Engineer: The target is an isochorismatase-like domain-containing protein from Lactococcus: MTKALLVIDLQNGVGPLFEFEKIIQNINQRICEFREKAEPIIFIQHQSVGLAEGSEPWQFVSELAIKPDDIVIAKTQGNAFYKTELKQTLDNLGIDALEICGAQTEYCVDATVKAAYYAGYQISVTPNAFSTVDTQEFPASKINKFYWGMWSWLSESSPLV

The starting minibinder is: RRYPSDTQVNDEFLEIVEDAYERFFGDDGGEPPTGPELALLLDLAADMYDFLVFRRAQARARQ

A model of the two together, with the target as the first chain:
Amino acid sequence: MTKALLVIDLQNGVGPLFEFEKIIQNINQRICEFREKAEPIIFIQHQSVGLAEGSEPWQFVSELAIKPDDIVIAKTQGNAFYKTELKQTLDNLGIDALEICGAQTEYCVDATVKAAYYAGYQISVTPNAFSTVDTQEFPASKINKFYWGMWSWLSESSPLV
Amino acid sequence: RRYPSDTQVNDEFLEIVEDAYERFFGDDGGEPPTGPELALLLDLAADMYDFLVFRRAQARARQ
């Protein structure tokens, strides 16, 4: 089982994320662990009207433990596989398992988790390493809890024969 | 609606709804879910059921 870490959309214009200091600390720790094992890390960077390439909101947060030679893949849709080099990059690296973290829980993280599941990857989400903002209907803490419940179930599930 | 088939709900979907309820709310005496929370639970349970059906179809195709 060859595993990669996907770090999704930790950019200045994405937020303010609920418990940002906690999740960025957990993400950076996981990045460190992947580097120690020489396991691949892929950073996803979203582009949109509010996240224009080259703008301050588009830039990665300064707290992120990214290095200049790390793999960065740009995307314009929630699903990080859609019209990007992600699938080809993972194939070139021989990856069959993905650990996923970042933002936002119910948008880009969820869309990418589900796409990876349908593509046949073994998936997991890094505990306490994803977040979002409050909505009218839900505090971010509830959103995080509910999606974690679903993603944990997906990572535990196996096909019945 | 995000339930499997409008014509019927099977016991397996109900089991997934119960498992989702435990994961989202637990059974240790918390407050009952709000209407919006219950709606979200059902939406996510429908997603979980669709994934289960997909994985079973893949397993059968490999036999």
């Amino acid at each position: 089982m060859t595993k990669a870490l996907l770090v999704i959309d930790l950019q200045n214009g994405v937020g303010p994320l609920f418990e940002f200091e906690k999740i960025i600390q957990n993400i950076n720790q996981r990045i460190c662990e992947f580097r120690e094992k020489a396991e691949p890390i892929i950073f996803i960077q979203h582009q949109s009207v509010g996240l224009a390439e080259g703008s301050e909101p588009w830039q990665f947060v300064s707290e992120l433990a990214i290095k200049p030679d790390d793999i960065v893949i740009a995307k314009t849709q929630g699903n990080a596989f859609y019209k990007t080099e992600l699938k080809q990059t993972l194939d070139n690296l021989g990856i069959d398992a993905l650990e996923i973290c970042g933002a936002q829980t119910e948008y880009c993280v969820d869309a990418t988790v589900k796409a990876a599941y349908y593509a046949g990857y073994q998936i997991s989400v890094t505990p306490n390493a994803f977040s979002t903002v409050d909505t009218q209907e839900f505090p971010a803490s509830k959103i995080n809890k509910f999606y974690w419940g679903m993603w944990s179930w997906l990572s535990e599930s196996s096909p019945l024969v | 609606r995000r339930y499997p088939s409008d014509t019927q709900v099977n016991d397996e979907f109900l089991e997934i709804v119960e498992d989702a309820y435990e994961r989202f709310f637990g059974d240790d005496g918390g407050e009952p879910p709000t209407g919006p929370e219950l709606a979200l639970l059902l939406d996510l349970a429908a997603d979980m059921y669709d994934f289960l059906v997909f994985r079973r179809a893949q397993a059968r195709a490999r036999q």

Analyst: All structures and binding effects here come from computation, not measurement.

Engineer: In the binder's first helix, Ile16 only grazes the target's Trp153. What does I16R do?

Analyst: The modelled interaction gets much weaker, and no reliable pose emerges. So faint a contact hardly explains that, though a long, charged side chain may disturb the binder's own packing.

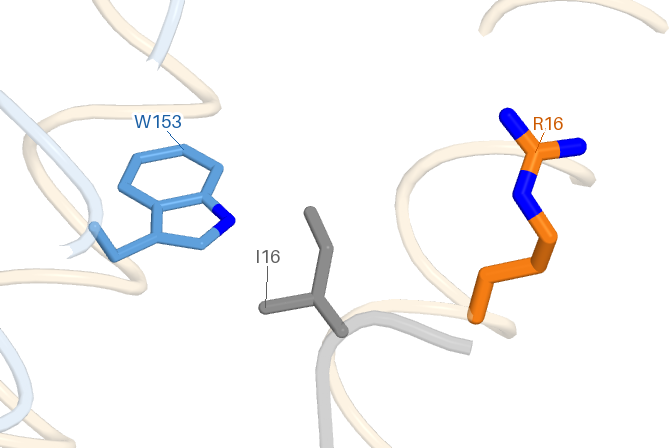
I16R overlaid on the earlier design's pose near Trp153, with the old side chain gray, the new one orange and target residues blue. Only one of the repeated predictions is pictured each time, with dashes for its possible hydrogen bonds; the discussion ignores those that don't recur across predictions.

Engineer: Phe54, in the binder's second helix, rests against the target's Tyr118. How about F54Y?

Analyst: The predicted binding is essentially unchanged. Tyrosine keeps that contact, reaches the target's Tyr117 and hydrogen-bonds to the Tyr118 backbone, but these additions bring no clear benefit. The starting design remains the running best.

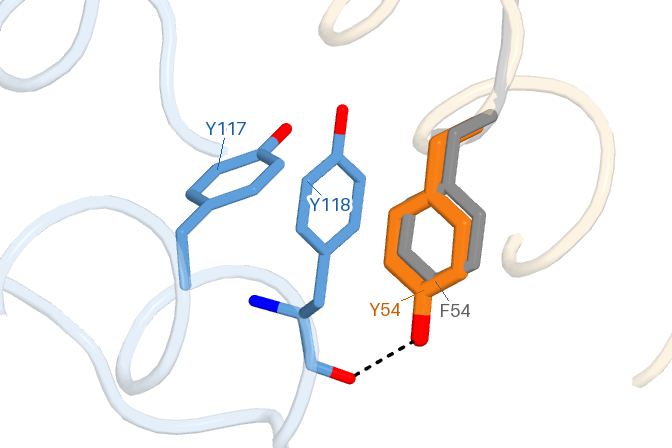
F54Y with the target's Tyr117 and Tyr118.

Engineer: On the same helix, Phe51 sits against the target's Lys114, Tyr117, Tyr118 and Leu154. What happens with F51W?

Analyst: This mutant underperforms in silico, and its placement on the target is uncertain. Tryptophan's double ring is probably too bulky for the space among those side chains.

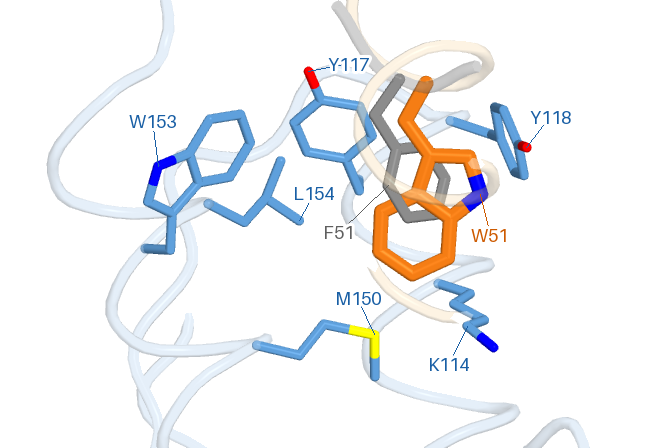
F51W among the target's Lys114, Tyr117, Tyr118, Met150, Trp153 and Leu154.

Engineer: The binder's Arg23, in the first helix, lies over the target's Gly149 and Trp153 and forms a salt bridge with Glu156. And R23V?

Analyst: It is expected to be a weaker binder, with no dependable pose. Valine is short and uncharged, so it likely gives up both the salt bridge and the reach across the tryptophan ring.

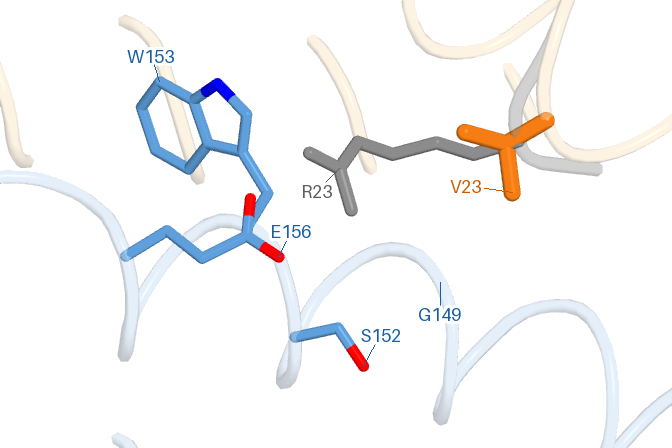
R23V overlaid on the earlier design's pose, near the target's Gly149, Trp153 and Glu156.

Engineer: Glu37, early in the binder's second helix, touches the target's Phe138 and Phe146 and pairs with Lys142. What about E37I?

Analyst: The modelled interaction gets weaker, and the binding geometry is unresolved. Isoleucine might seem suited to the aromatic neighbours, but glutamate can lay its carbons against them while also pairing with the lysine. Losing that charge is a plausible cause.

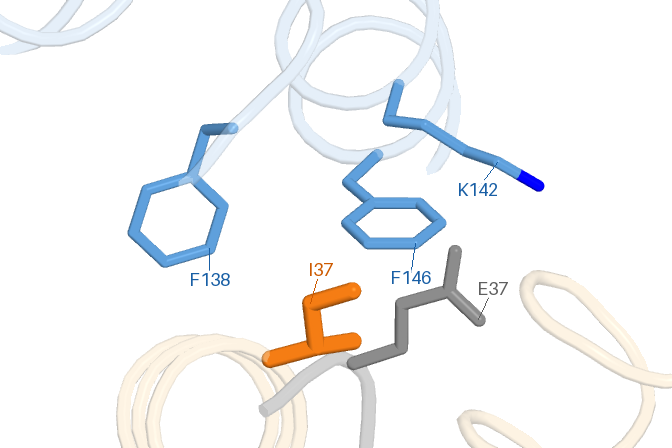
E37I beside the target's Phe138, Lys142 and Phe146.

Engineer: Further along that helix, Leu44 contacts the target's Phe146, Tyr147 and Met150. How does L44K fare?

Analyst: It underperforms in silico and yields no trustworthy pose. Lysine brings a charge to a hydrophobic patch, where shedding its surrounding water would probably be costly.

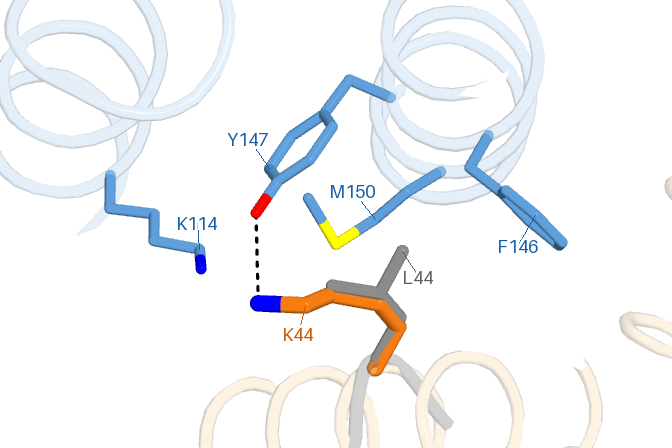
L44K near the target's Lys114, Phe146, Tyr147 and Met150.

Engineer: Toward the end of the second helix, the binder's Arg55 leans on the target's Tyr117 and Pro159. What comes of R55Y?

Analyst: The mutant is expected to be a much weaker binder, and it cannot be placed reliably. Arginine is flexible and can donate several hydrogen bonds, and a rigid ring may be unable to fit the same space.

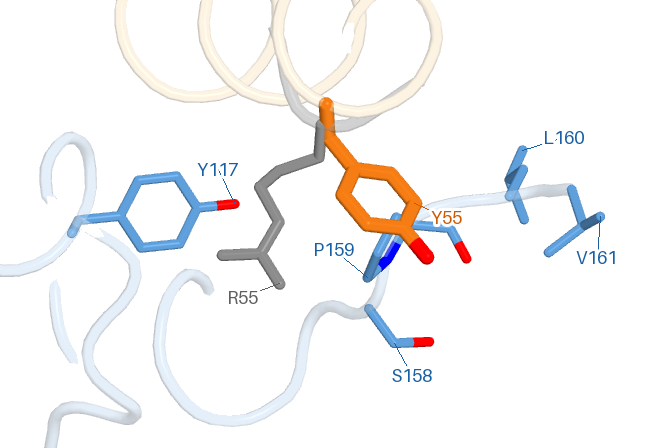
R55Y overlaid on the earlier design's pose, near the target's Tyr117, Pro159 and Leu160.

Engineer: Ala20, in the binder's first helix, has no consistent contact with the target. What does A20L do?

Analyst: The modelled interaction gets stronger, and this becomes the running best. Leu20 reaches the target's Trp153, probably covering hydrophobic surface that alanine was too short for. Elsewhere, the binder's Asp19 meets Trp153, its Asp27 pairs with the target's Lys145, and its Met48 reaches the target's Leu154. Its Leu44 loses touch with the target's Phe146.

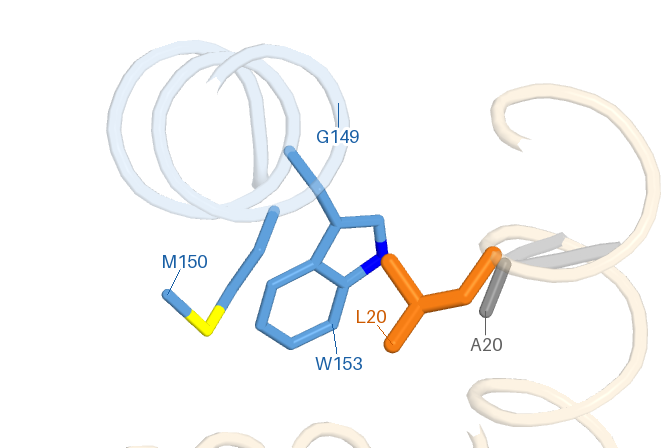
A20L with the target's Gly149, Met150 and Trp153.

Engineer: With A20L carried forward, the binder's Ile16 now rests on the target's Trp153. What does I16R do in this setting?

Analyst: It underperforms the running best by a wide margin in silico, again without a reliable pose. Arginine can stack on tryptophan, but here it seems a poor substitute for a compact hydrophobic side chain.

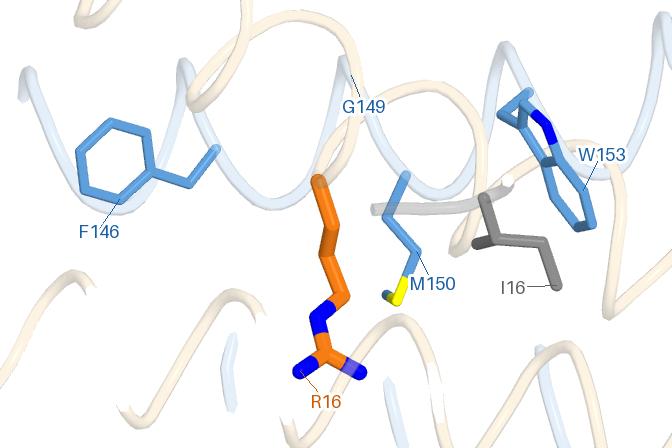
I16R overlaid on the earlier design's pose, near the target's Phe146, Gly149, Met150 and Trp153.

Engineer: The binder's Phe25, in the first helix, touches the target's Phe146. How about F25Y?

Analyst: A weaker binder is expected. Tyr25 still meets Phe146, and the binder's Phe24, Glu37 and Leu44 gain packing against the target's Lys145, Lys142 and Phe146, respectively. However, the binder's Asp19 and Leu20 come away from the target's Trp153, breaking a hydrogen bond from Asp19. The added hydroxyl may shift how the helix sits.

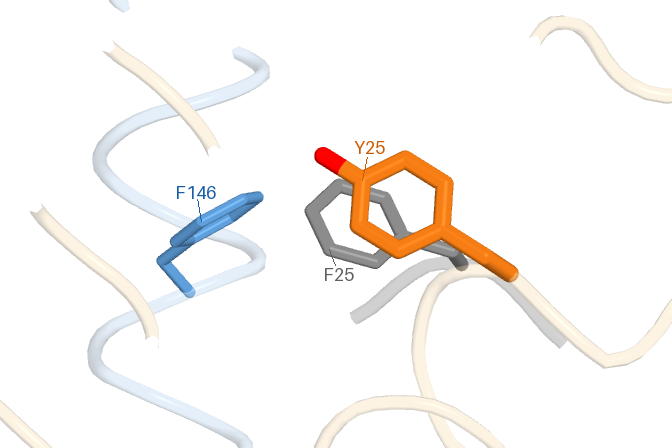
F25Y beside the target's Phe146.

Engineer: Pro36, at the start of the binder's second helix, sits on the target's Phe138. What happens with P36T?

Analyst: The modelled interaction gets weaker. Threonine keeps the Phe138 contact, while the binder's Phe54 and Arg55 pick up the target's Tyr117 and Ser157, respectively. Once more, the binder's Asp19 and Leu20 lose the target's Trp153. A more polar side chain may suit Phe138 less well, though the link to that distant loss is unclear.

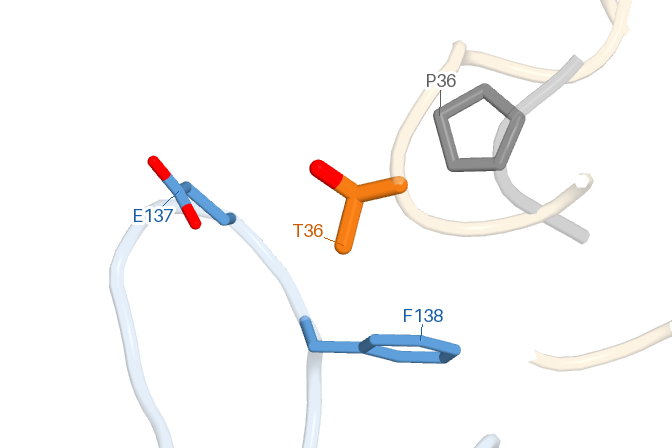
P36T with the target's Glu137 and Phe138.

Engineer: Back to the binder's Ile16, against the target's Trp153. What about I16W?

Analyst: This is expected to be a far weaker binder, and no convincing pose is found. Tryptophan is hydrophobic, so charge cannot be the whole story at this position. Both it and arginine are larger than isoleucine, which suggests limited room.

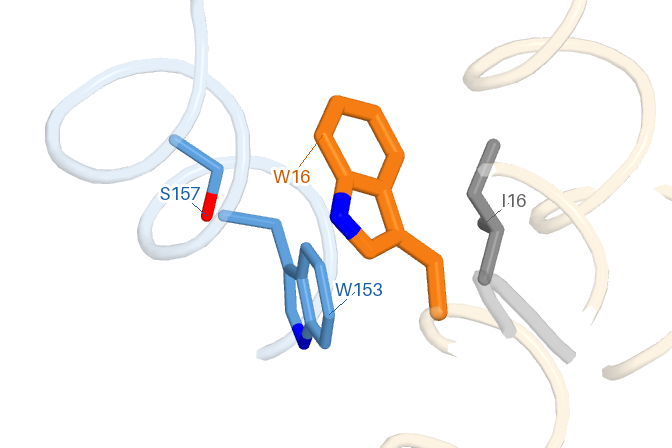
I16W near the target's Trp153 and Ser157.

Engineer: The binder's Phe51 lies among the target's Lys114, Tyr117, Tyr118 and Leu154. How does F51L fare?

Analyst: It outperforms the running best in silico by a large margin and takes its place. Leucine keeps Tyr117, Tyr118 and Leu154 but no longer touches Lys114. Taken with the tryptophan result, this suggests a tight site where a smaller hydrophobic side chain lets the helix settle more comfortably.

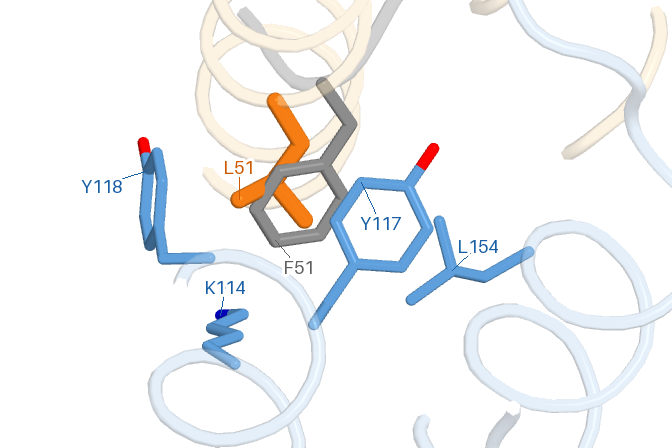
F51L among the target's Lys114, Tyr117, Tyr118 and Leu154.

Engineer: The running best now carries A20L+F51L, and its Leu44 contacts the target's Tyr147 and Met150. What does L44S do?

Analyst: The modelled interaction gets much weaker. Serine touches the target's Phe146 but loses both of leucine's partners. It is small and polar, so it probably leaves the patch underfilled. Like the lysine result, this points to a need for hydrophobic bulk.

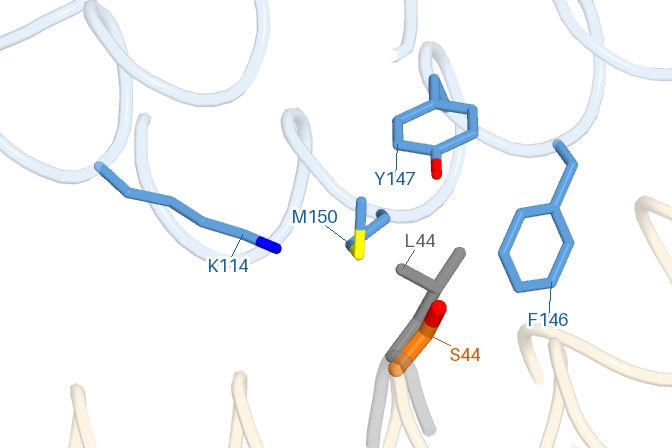
L44S near the target's Lys114, Phe146, Tyr147 and Met150.

Engineer: The binder's Ile16 still lies against the target's Trp153. What does I16R do alongside both leucines?

Analyst: The mutant heavily underperforms in silico, and its pose is again uncertain. The gain at position 51 apparently cannot offset an oversized side chain here.

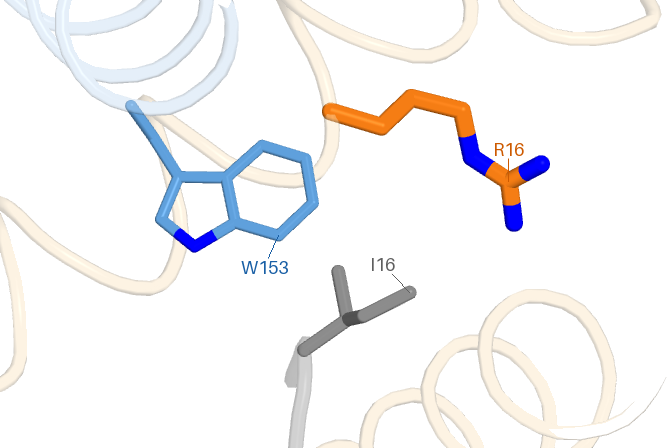
I16R overlaid on the earlier design's pose, beside the target's Trp153.

Engineer: Near the binder's C-terminus, Ala59 has no lasting target contact in the running best. And A59R?

Analyst: The modelled interaction stays about the same. Arginine finds no stable partner either, so it probably remains in solvent. The mutation is not kept.

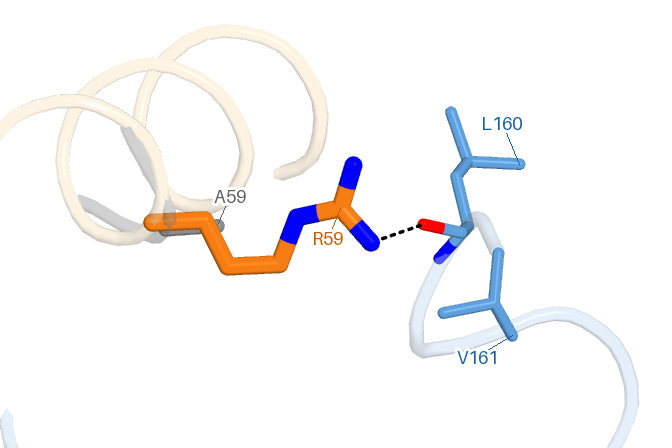
A59R near the target's Leu160 and Val161.

Engineer: Returning to the binder's Pro36, on the target's Phe138, what comes of P36L?

Analyst: It performs about level with the running best in silico, so proline stays. Leucine touches Phe138 and also the target's Glu137. Since leucine is tolerated and threonine is not as well, nonpolar character may matter more than proline's ring.

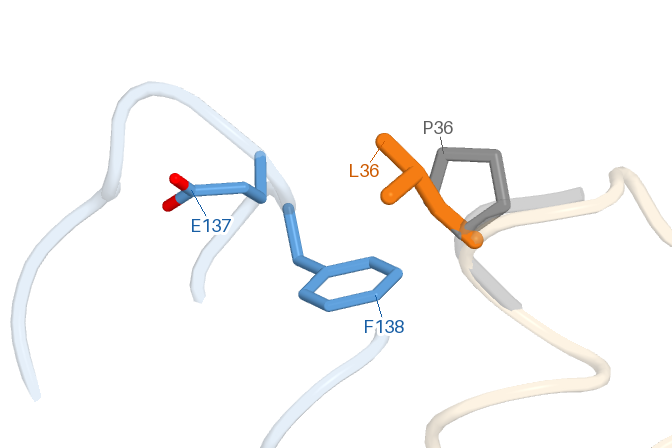
P36L with the target's Glu137 and Phe138.

Engineer: The binder's Leu20 rests on the target's Trp153. How about L20F?

Analyst: It is expected to bind about as well, and leucine is retained. Phenylalanine touches the target's Met150 as well as Trp153. The binder's Met48 gains the target's Lys114, while its Arg55 loses a hydrogen bond to the backbone of the target's Tyr121. These changes may cancel, or leucine may already cover the useful surface.

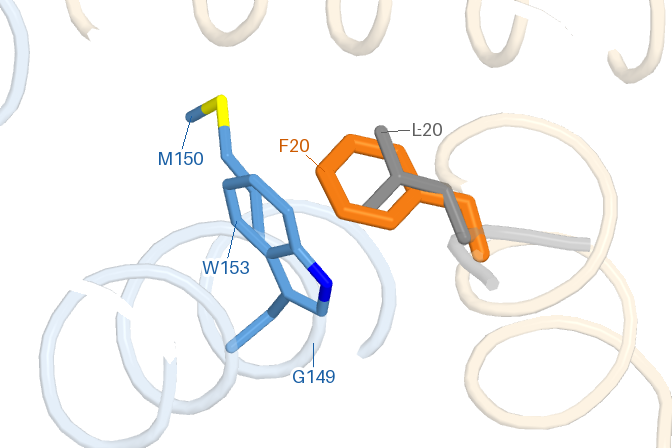
L20F with the target's Gly149, Met150 and Trp153.

Engineer: Which design is best overall?

Analyst: The one with A20L+F51L, which is expected to be a much stronger binder than the start and has a confidently predicted interface. Its sequence is: RRYPSDTQVNDEFLEIVEDLYERFFGDDGGEPPTGPELALLLDLAADMYDLLVFRRAQARARQ

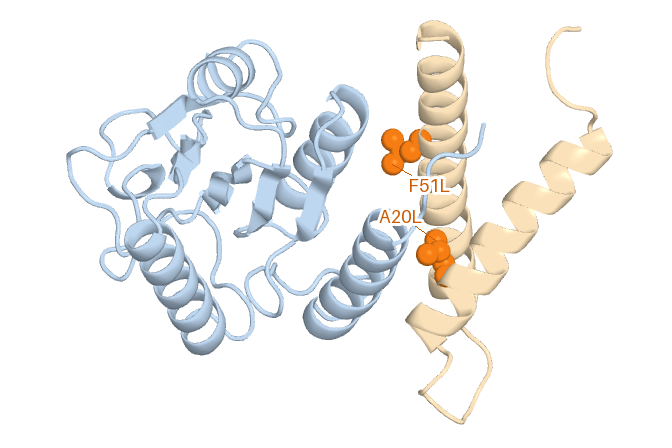
The final complex, with the target pale blue, the binder pale orange and the side chains changed from the start as orange spheres.

Engineer: So what does this target want from a binder?

Analyst: The predictions favor well-fitted hydrophobic side chains along the target's helical face. On the binder, that means leucine at 51 against the target's Tyr117, Tyr118 and Leu154, and leucine at 44 against its Tyr147 and Met150. The target's Trp153 is best covered with isoleucine at binder position 16 and leucine or phenylalanine at 20. Its Phe138 suits proline or leucine at 36, and its Phe146 suits phenylalanine at 25.

Around that core, the predictions favor keeping the binder's Arg23 and Glu37, which pair with the target's Glu156 and Lys142, respectively. They also favor the binder's Arg55, which in the final model hydrogen-bonds to the backbone of the target's Tyr117 and Tyr121. The binder's Phe24, Asp47 and Met48 sit in the interface too, but are untested, while positions 54 and 59 tolerate the substitutions tried.

They argue against larger side chains at 16 and 51, polar or charged ones at 44, added hydroxyls at 25 and 36, and trading away the charged residues at 23, 37 and 55. Extra contacts alone are a poor guide, since the largest predicted gain comes from making a side chain smaller.